Side-chain swaps in a nanobody directed at a Psychrosphaera DUF413 protein

The target is a DUF413 domain-containing protein from an unclassified Psychrosphaera, and the sequence used may be one domain of it.

Target sequence: MINDIRKQRTRFYDDLNFPEGFRRCGLFTVLEAEFLTQNGQLLKALAECAIEPILDEEREFVDAIVNGATSTQLSVKVWRKYQLAIEHRRAKRFFMSAHCGNGQIAINT

Starting nanobody (VHH): QVQLQESGGGLVQAGGSLRLSCAASGSLFSDYSMGWYRQAPGKQREFVAISTSLGTRTAGSVKGRFTISRDNAKNTVYLQMNSLEPEDTAVYYCNVFRNLRDYWGQGTQVTVSA

The predicted pose of the binder on its target:
Amino acid sequence: MINDIRKQRTRFYDDLNFPEGFRRCGLFTVLEAEFLTQNGQLLKALAECAIEPILDEEREFVDAIVNGATSTQLSVKVWRKYQLAIEHRRAKRFFMSAHCGNGQIAINT
Amino acid sequence: QVQLQESGGGLVQAGGSLRLSCAASGSLFSDYSMGWYRQAPGKQREFVAISTSLGTRTAGSVKGRFTISRDNAKNTVYLQMNSLEPEDTAVYYCNVFRNLRDYWGQGTQVTVSA
């Protein structure tokens, strides 16, 4: 089922981290949210090294996301925003100590 | 992928100090989180300190005694541990969250004798 991910039109969602969806989280333009929805399955597979890149733009994406190379590609910009949003939401959990004086924070294990 | 190399652990007398280091290989992203956790024998792993894009935070049990810092040019996070107590004895683990994954070091032993 996954071996033709480039031909699949399966939309990408992340209800765990974005229960409001990409368009309503305040971080993506409409175009960016749609790009992520349409392409996110491919980008995820590339970022996880689950598939090998076969196009130059895919190689640039992997080099940027995995190895930290500089890139101005839209795929890199959108995926970095997605990653940073998740990292930011996780970081906020370390500072969201709502009880008086008790620093009980959900710790990633 | 990220590989973590911890150093700086050892045996120290109560009241003493240690500085732990954790160097991360690979990525040059400056916004990822790096942190420290510890696990004493027979206890669950517990949070010690973290450095994030929002700033730093330390667990209440070590606040004022431990300080986290980082050098983004070296992809290295540090834990300065002052006024050490026997209760601080544990294996200390470096943690990095990057590429939507948690990476863990092998751990470094810190032993604080009375």

The site is mostly helical. It includes the target's Ile65 to Gly68 and a stretch from Tyr82 to Phe95, where hydrophobic side chains are interspersed with charged ones such as Glu87 and Arg90. The nanobody meets it mainly through its binding loops, CDR1, CDR2 and CDR3. Numbering is sequential along each chain and follows no antibody scheme.

All structures and outcomes here are computational predictions, untested by experiment. Each round makes its swaps in the best nanobody so far, the incumbent, and is judged against it.

The first round makes G55Q in CDR2, and the variant ranks far lower. Gly55 only grazes the target's Phe95, and with glutamine there is no reliable model of the complex. The loop may need glycine's small size or backbone freedom. The starting design remains the incumbent.

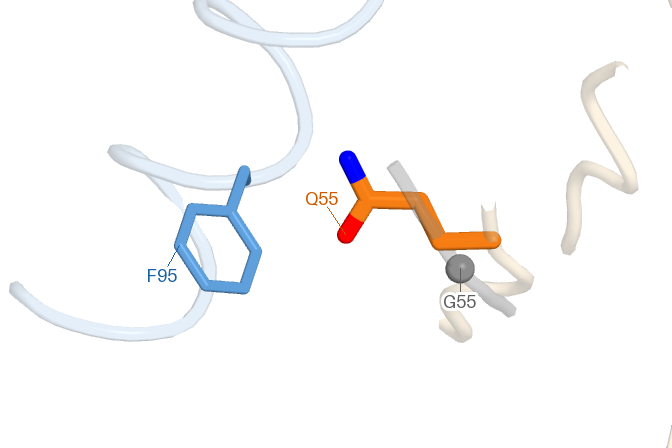
G55Q beside the target's Phe95, with the old side chain gray, the new one orange and target residues blue, as in all the close-ups. Each close-up shows one of several predicted models, with close polar atoms joined by dashes; some don't hold up in repeat predictions, and the text doesn't count them.

L54T in CDR2, combined with R98K and R101W in CDR3, is predicted to impair binding severely and is discarded. In the incumbent, Leu54 rests against the target's His88, Ala91, Lys92 and Phe95, Arg98 hydrogen-bonds to the backbone of its Val66, and Arg101 brushes its Glu48. The variant cannot be placed with confidence, and the loss cannot be assigned to any one swap.

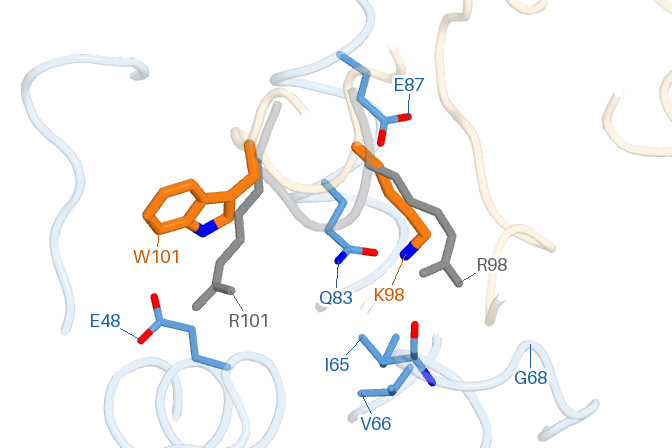
R101W and R98K laid onto the earlier pose, near the target's Glu48, Ile65 and Val66.

With S30L in CDR1 and T56L and R57K in CDR2, the modelled interface improves. Position 30 has no stable contact before or after, and position 56 still only skims the target's Phe95. Lys57 lies against the target's Phe94 and Phe95 as arginine did, but without the hydrogen bond to the Phe94 backbone. Elsewhere, the binder's Ser33 and Ser53 gain hydrogen bonds to the target's Glu87, which may contribute. The swaps pass together into the new incumbent, with no way to divide the credit.

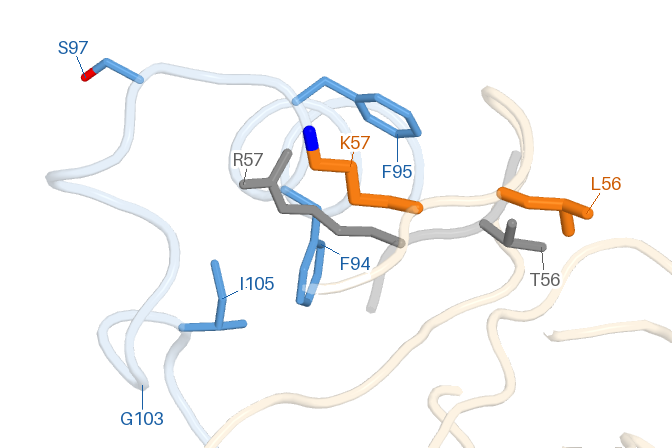
R57K and T56L with target residues including Phe94 and Phe95.

The next round pairs S33G in CDR1 with L54V, and the variant underperforms badly in silico. The pose shifts, and Gly33 bonds to the target's Glu87 through its backbone, having no hydroxyl to offer. Val54 retains the target's His88, Ala91 and Phe95 but loses Lys92. Valine's shorter reach and glycine's added flexibility are both possible causes, and neither swap is kept.

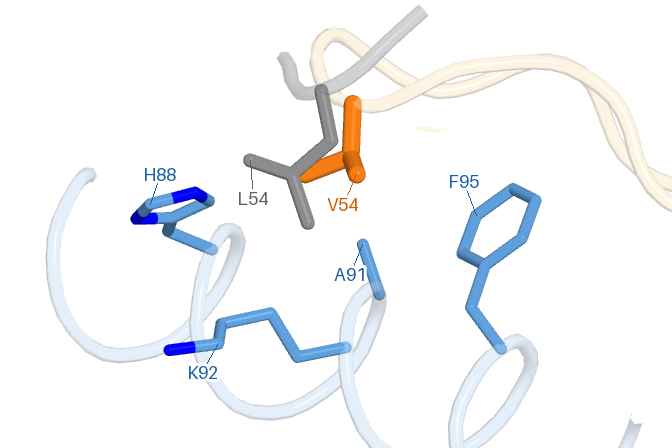
L54V among the target's His88, Ala91, Lys92 and Phe95.

S53F and L56I in CDR2, with L100I in CDR3, rank lower and are dropped. Phe53 trades the serine's hydrogen bonds to the target's Glu87 for packing against Glu87, His88 and Ala91. The binder moves and its Leu54 loses His88, perhaps displaced by the ring. Ile56 remains peripheral, while Ile100 adds the target's Trp79 to the leucine's partners, Tyr82, Gln83 and Ile86.

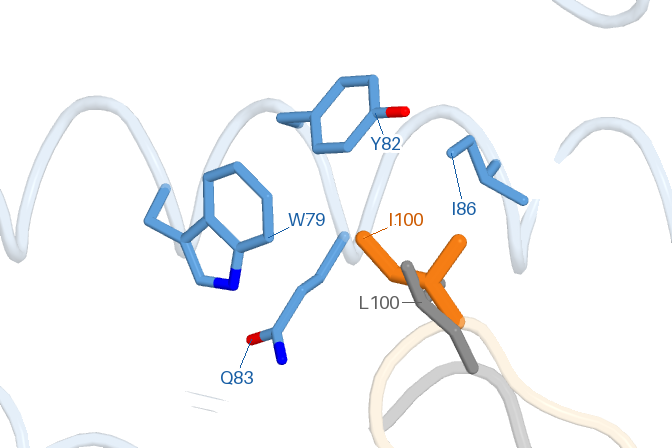
L100I with the target's Trp79, Tyr82, Gln83 and Ile86.

Two CDR1 swaps, D31S and Y32R, are predicted to improve binding and are carried forward. Asp31 lay against the target's Leu84 and Tyr32 grazed its Glu87, whereas neither replacement holds a stable contact. The pose changes, and the binder's Ser33 and Ser53 give up their bonds to Glu87, which therefore seem dispensable. The contacts do not explain the gain.

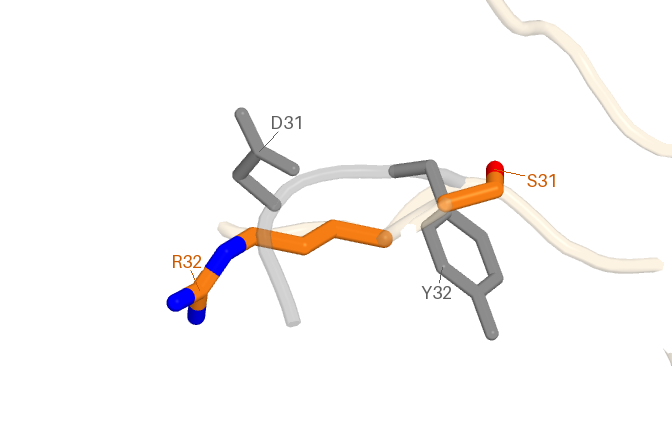
D31S and Y32R, with the old binder laid onto the new pose and no target residue close enough to draw.

When L54G is made alone, the modelled interface deteriorates. The leucine's packing against the target's His88, Ala91, Lys92 and Phe95 shrinks to a glancing touch on Phe95. The binder resettles with its Phe97 against the target's Ile86, evidently without making up the loss. This isolated swap suggests that the hydrophobic bulk of Leu54 matters, and the leucine stays.

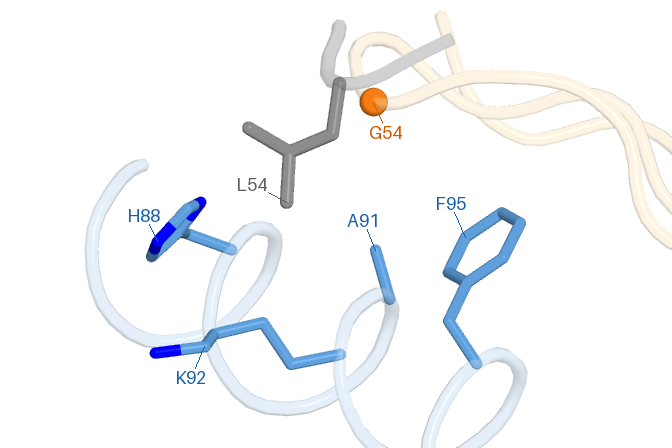
L54G with the target's His88, Ala91, Lys92 and Phe95.

F29S, R32Y and S33Y, all in CDR1, together underperform in silico and are set aside. Position 29 has no lasting contact in either form, and the restored Tyr32 just reaches the target's Glu87. Ser33 by now hydrogen-bonds to the target's Arg90, a bond that Tyr33 preserves while packing on Arg90, Ala91 and Phe94. The pose shifts and the binder's Phe97 and Leu100 also gain partners, so a larger set of contacts need not mean a better design.

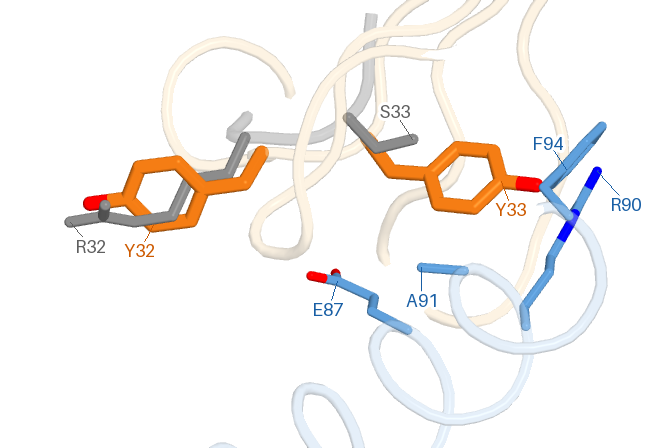
S33Y and R32Y near the target's Glu87, Arg90, Ala91 and Phe94.

N99Y in CDR3 is predicted to impair binding. Asn99 hydrogen-bonds to the target's Gln83 and to the backbone of its Ile65, while tyrosine makes only slight contact with Gln83 and Glu87. As the binder moves, its Arg98 also loses a bond to the Ile65 backbone. The ring is probably too large to sit where the amide did, and the incumbent stands.

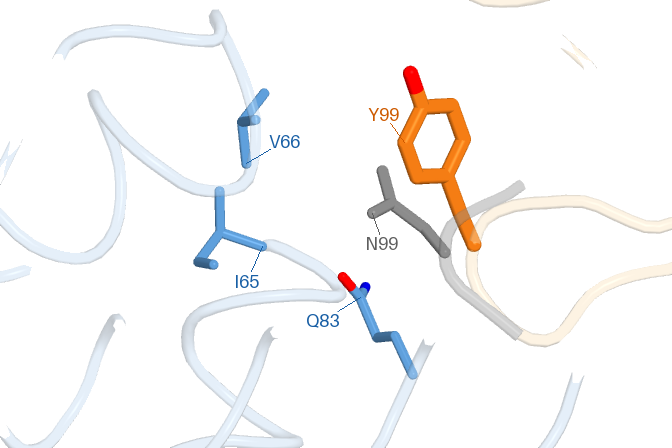
N99Y with the target's Ile65, Val66 and Gln83.

A variant bearing L28I and S33Y in CDR1 and S53T in CDR2 ranks lower and is not retained. Positions 28 and 53 form no stable contacts with either side chain. Tyr33 keeps the bond to the target's Arg90 and packs on Arg90 and Ala91, but the pose changes and the binder's Arg98 loses the target's Ile65. Both variants with Tyr33 fall behind, which casts suspicion on its bulk without isolating it.

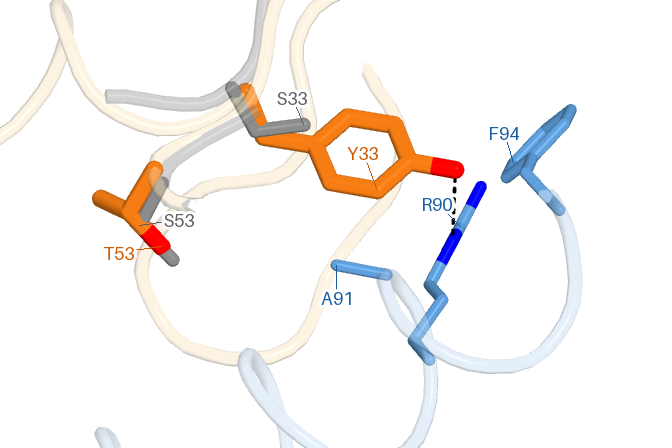
S33Y and S53T near the target's Arg90, Ala91 and Phe94.

F29S by itself outperforms the incumbent in silico and replaces it. Phe29 lay against the target's Ile65, Gly68 and Arg80 in the starting design but has since lost those contacts, and serine makes none. The pose shifts, so the effect may be indirect, although the contacts offer no explanation. The earlier setback involving F29S probably arose from the swaps that accompanied it.

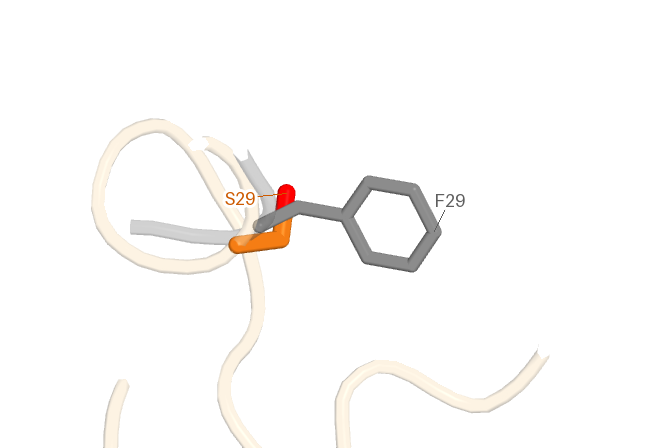
F29S, with no target residue near enough to be drawn.

Combining L54V and K57R in CDR2 with D102K in CDR3 makes the modelled interface deteriorate sharply. No dependable pose emerges, and the variant is abandoned. Valine shortens a well-packed leucine, and arginine restores the original residue beside the target's Phe94 and Phe95. Lys102 puts a positive charge where the aspartate formed a salt bridge with the target's Arg90. Repulsion is plausible, though this round cannot separate it from the other effects.

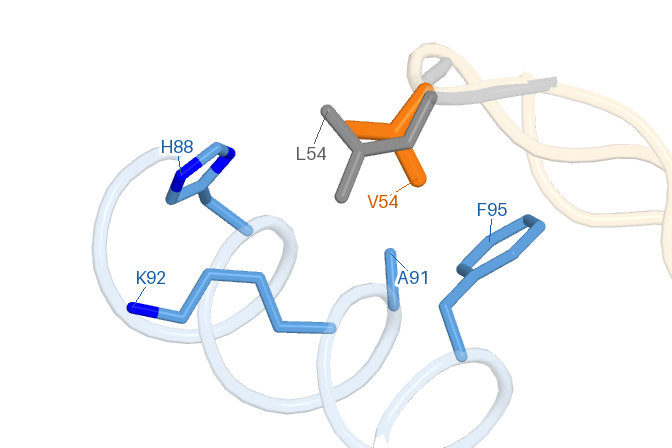
L54V laid onto the earlier pose, with the target's His88, Ala91, Lys92 and Phe95.

The single swap L100F ranks far lower, so leucine is kept. Phenylalanine meets the same target residues, Tyr82, Gln83 and Ile86, and also reaches Trp79. The binder shifts, however, and its Arg98 loses the bond to the target's Val66 backbone while its Arg101 stops packing on the target's Glu48. The ring seems to be accommodated at the expense of its CDR3 neighbours.

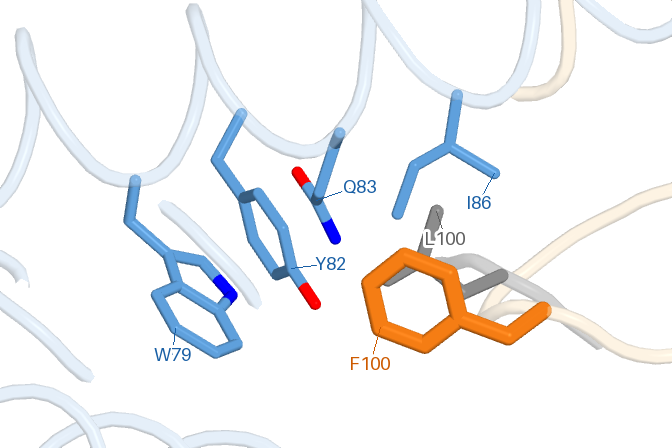
L100F against the target's Trp79, Tyr82, Gln83 and Ile86.

K57F underperforms in silico and is not adopted. Like lysine, phenylalanine packs on the target's Phe94 and Phe95, an apparently natural pairing of rings. Yet in the altered pose the binder's Leu54 loses Phe95, and its Arg101 loses a salt bridge to the target's Glu48. A flexible chain may lie along these aromatics more easily than a rigid ring does.

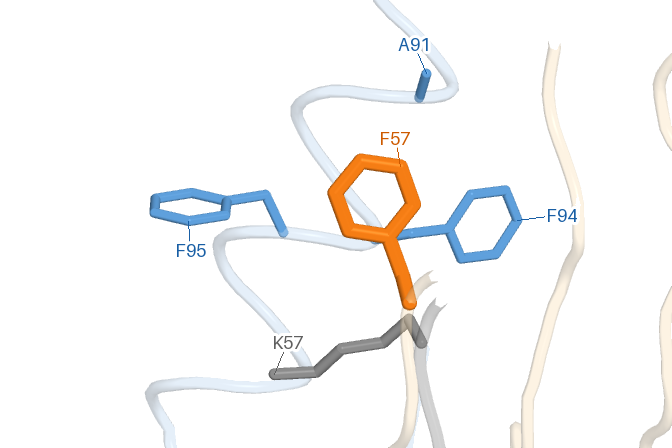
K57F with the target's Ala91, Phe94 and Phe95.

I50L in CDR2 and L100I are together predicted to impair binding greatly, leaving the incumbent in place. Each exchanges one isomer for another and keeps its target partners, Phe94 for position 50 and Tyr82, Gln83 and Ile86 for position 100. Nevertheless the binder moves, Arg98 lets go of the target's Val66, and Arg101 loses both packing and salt bridge with the target's Glu48. Side-chain branching appears to matter at one or both positions.

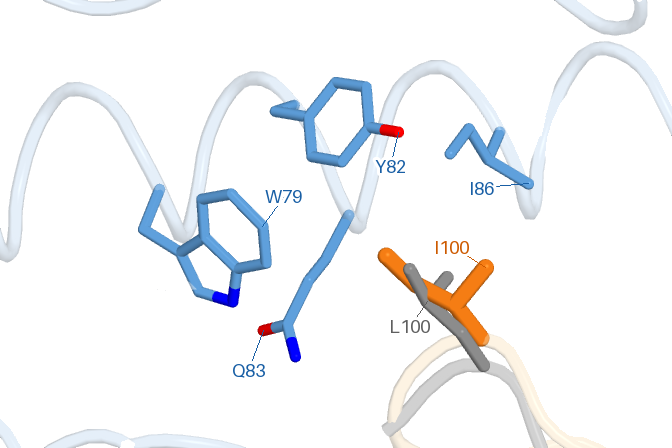
L100I with the target's Trp79, Tyr82, Gln83 and Ile86.

Under R98V the modelled interface deteriorates markedly, and the swap is rejected. Arg98 hydrogen-bonds to the backbone of the target's Ile65 and Val66, which a short, nonpolar valine side chain cannot do. The pose shifts, and the binder also loses Leu30's packing on the target's Asn67, Ser33's bond to Arg90 and Arg101's packing on Glu48. Such widespread losses suggest that Arg98 helps hold the whole binder in position.

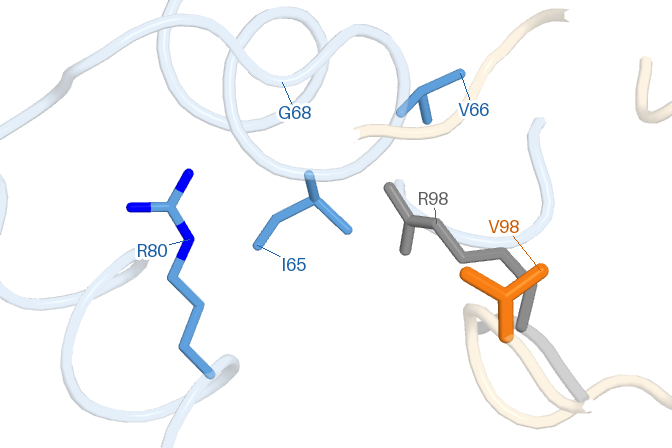
R98V near the target's Ile65, Val66, Gly68 and Arg80.

N99L ranks about level with the incumbent, which is retained. Leucine forfeits the asparagine's hydrogen bonds to the target's Ile65 and Gln83 and, in an adjusted pose, packs against Ile65 and Val66. Hydrophobic contact apparently compensates. Taken with the tyrosine result, this suggests that size matters more than polarity at position 99.

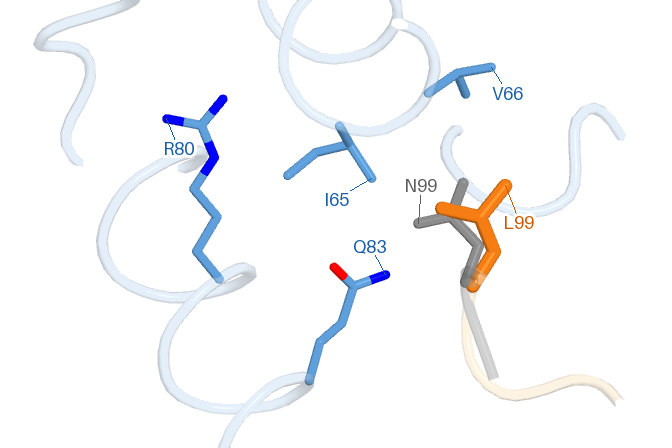
N99L with the target's Ile65, Val66, Arg80 and Gln83.

K57R, together with F97Y and L100M in CDR3, is predicted to impair binding and is not taken up. Arg57 keeps its packing on the target's Phe94 and Phe95 and recovers the bond to the Phe94 backbone. Tyr97 lies on the target's Glu87 and Arg90 just as phenylalanine did. Met100 keeps the target's Tyr82 and Ile86 but exchanges Gln83 for Trp79. These modest differences do not identify a cause.

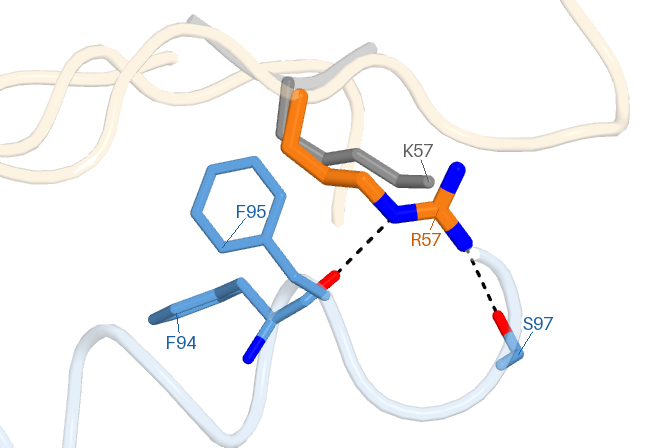
K57R beside the target's Phe94, Phe95 and Ser97.

The best design overall is thus the incumbent established by F29S. It carries F29S, S30L, D31S, Y32R, T56L and R57K, ranks far higher than the starting nanobody, and has a confidently predicted interface.

Final nanobody: QVQLQESGGGLVQAGGSLRLSCAASGSLSLSRSMGWYRQAPGKQREFVAISTSLGLKTAGSVKGRFTISRDNAKNTVYLQMNSLEPEDTAVYYCNVFRNLRDYWGQGTQVTVSA

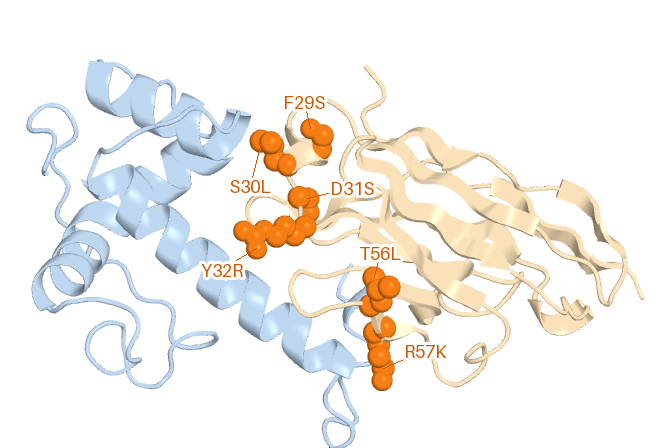
The whole final complex, with the target pale blue, the binder pale orange and the side chains that differ from the start shown as orange spheres.

The predictions favor a binder that grips this target with both CDR3 and CDR2. In CDR3, the clearest preferences are for arginine at 98, bonding to the backbone of the target's Ile65 and Val66, and leucine at 100, against its Tyr82, Gln83 and Ile86. Position 99 accepts a medium-sized residue, either asparagine or leucine. The binder's Arg101 and Asp102 complement the charges of the target's Glu48 and Arg90, and its Phe97 and Ser33 also engage Arg90, though none of these was swapped alone.

In CDR2, the predictions favor leucine at 54 against the target's His88, Ala91, Lys92 and Phe95, glycine at 55, and flexible lysine at 57 along its Phe94 and Phe95. The binder's Ile50 and framework Phe47 also cover Phe94. The room for improvement appears mainly at the periphery, especially in CDR1 positions 29 to 32, where helpful swaps need not touch the target. The predictions argue against shortening Leu54 or Arg98, putting glutamine at 55, or introducing aromatic rings at 57, 99 or 100, even when a ring brings new contacts of its own.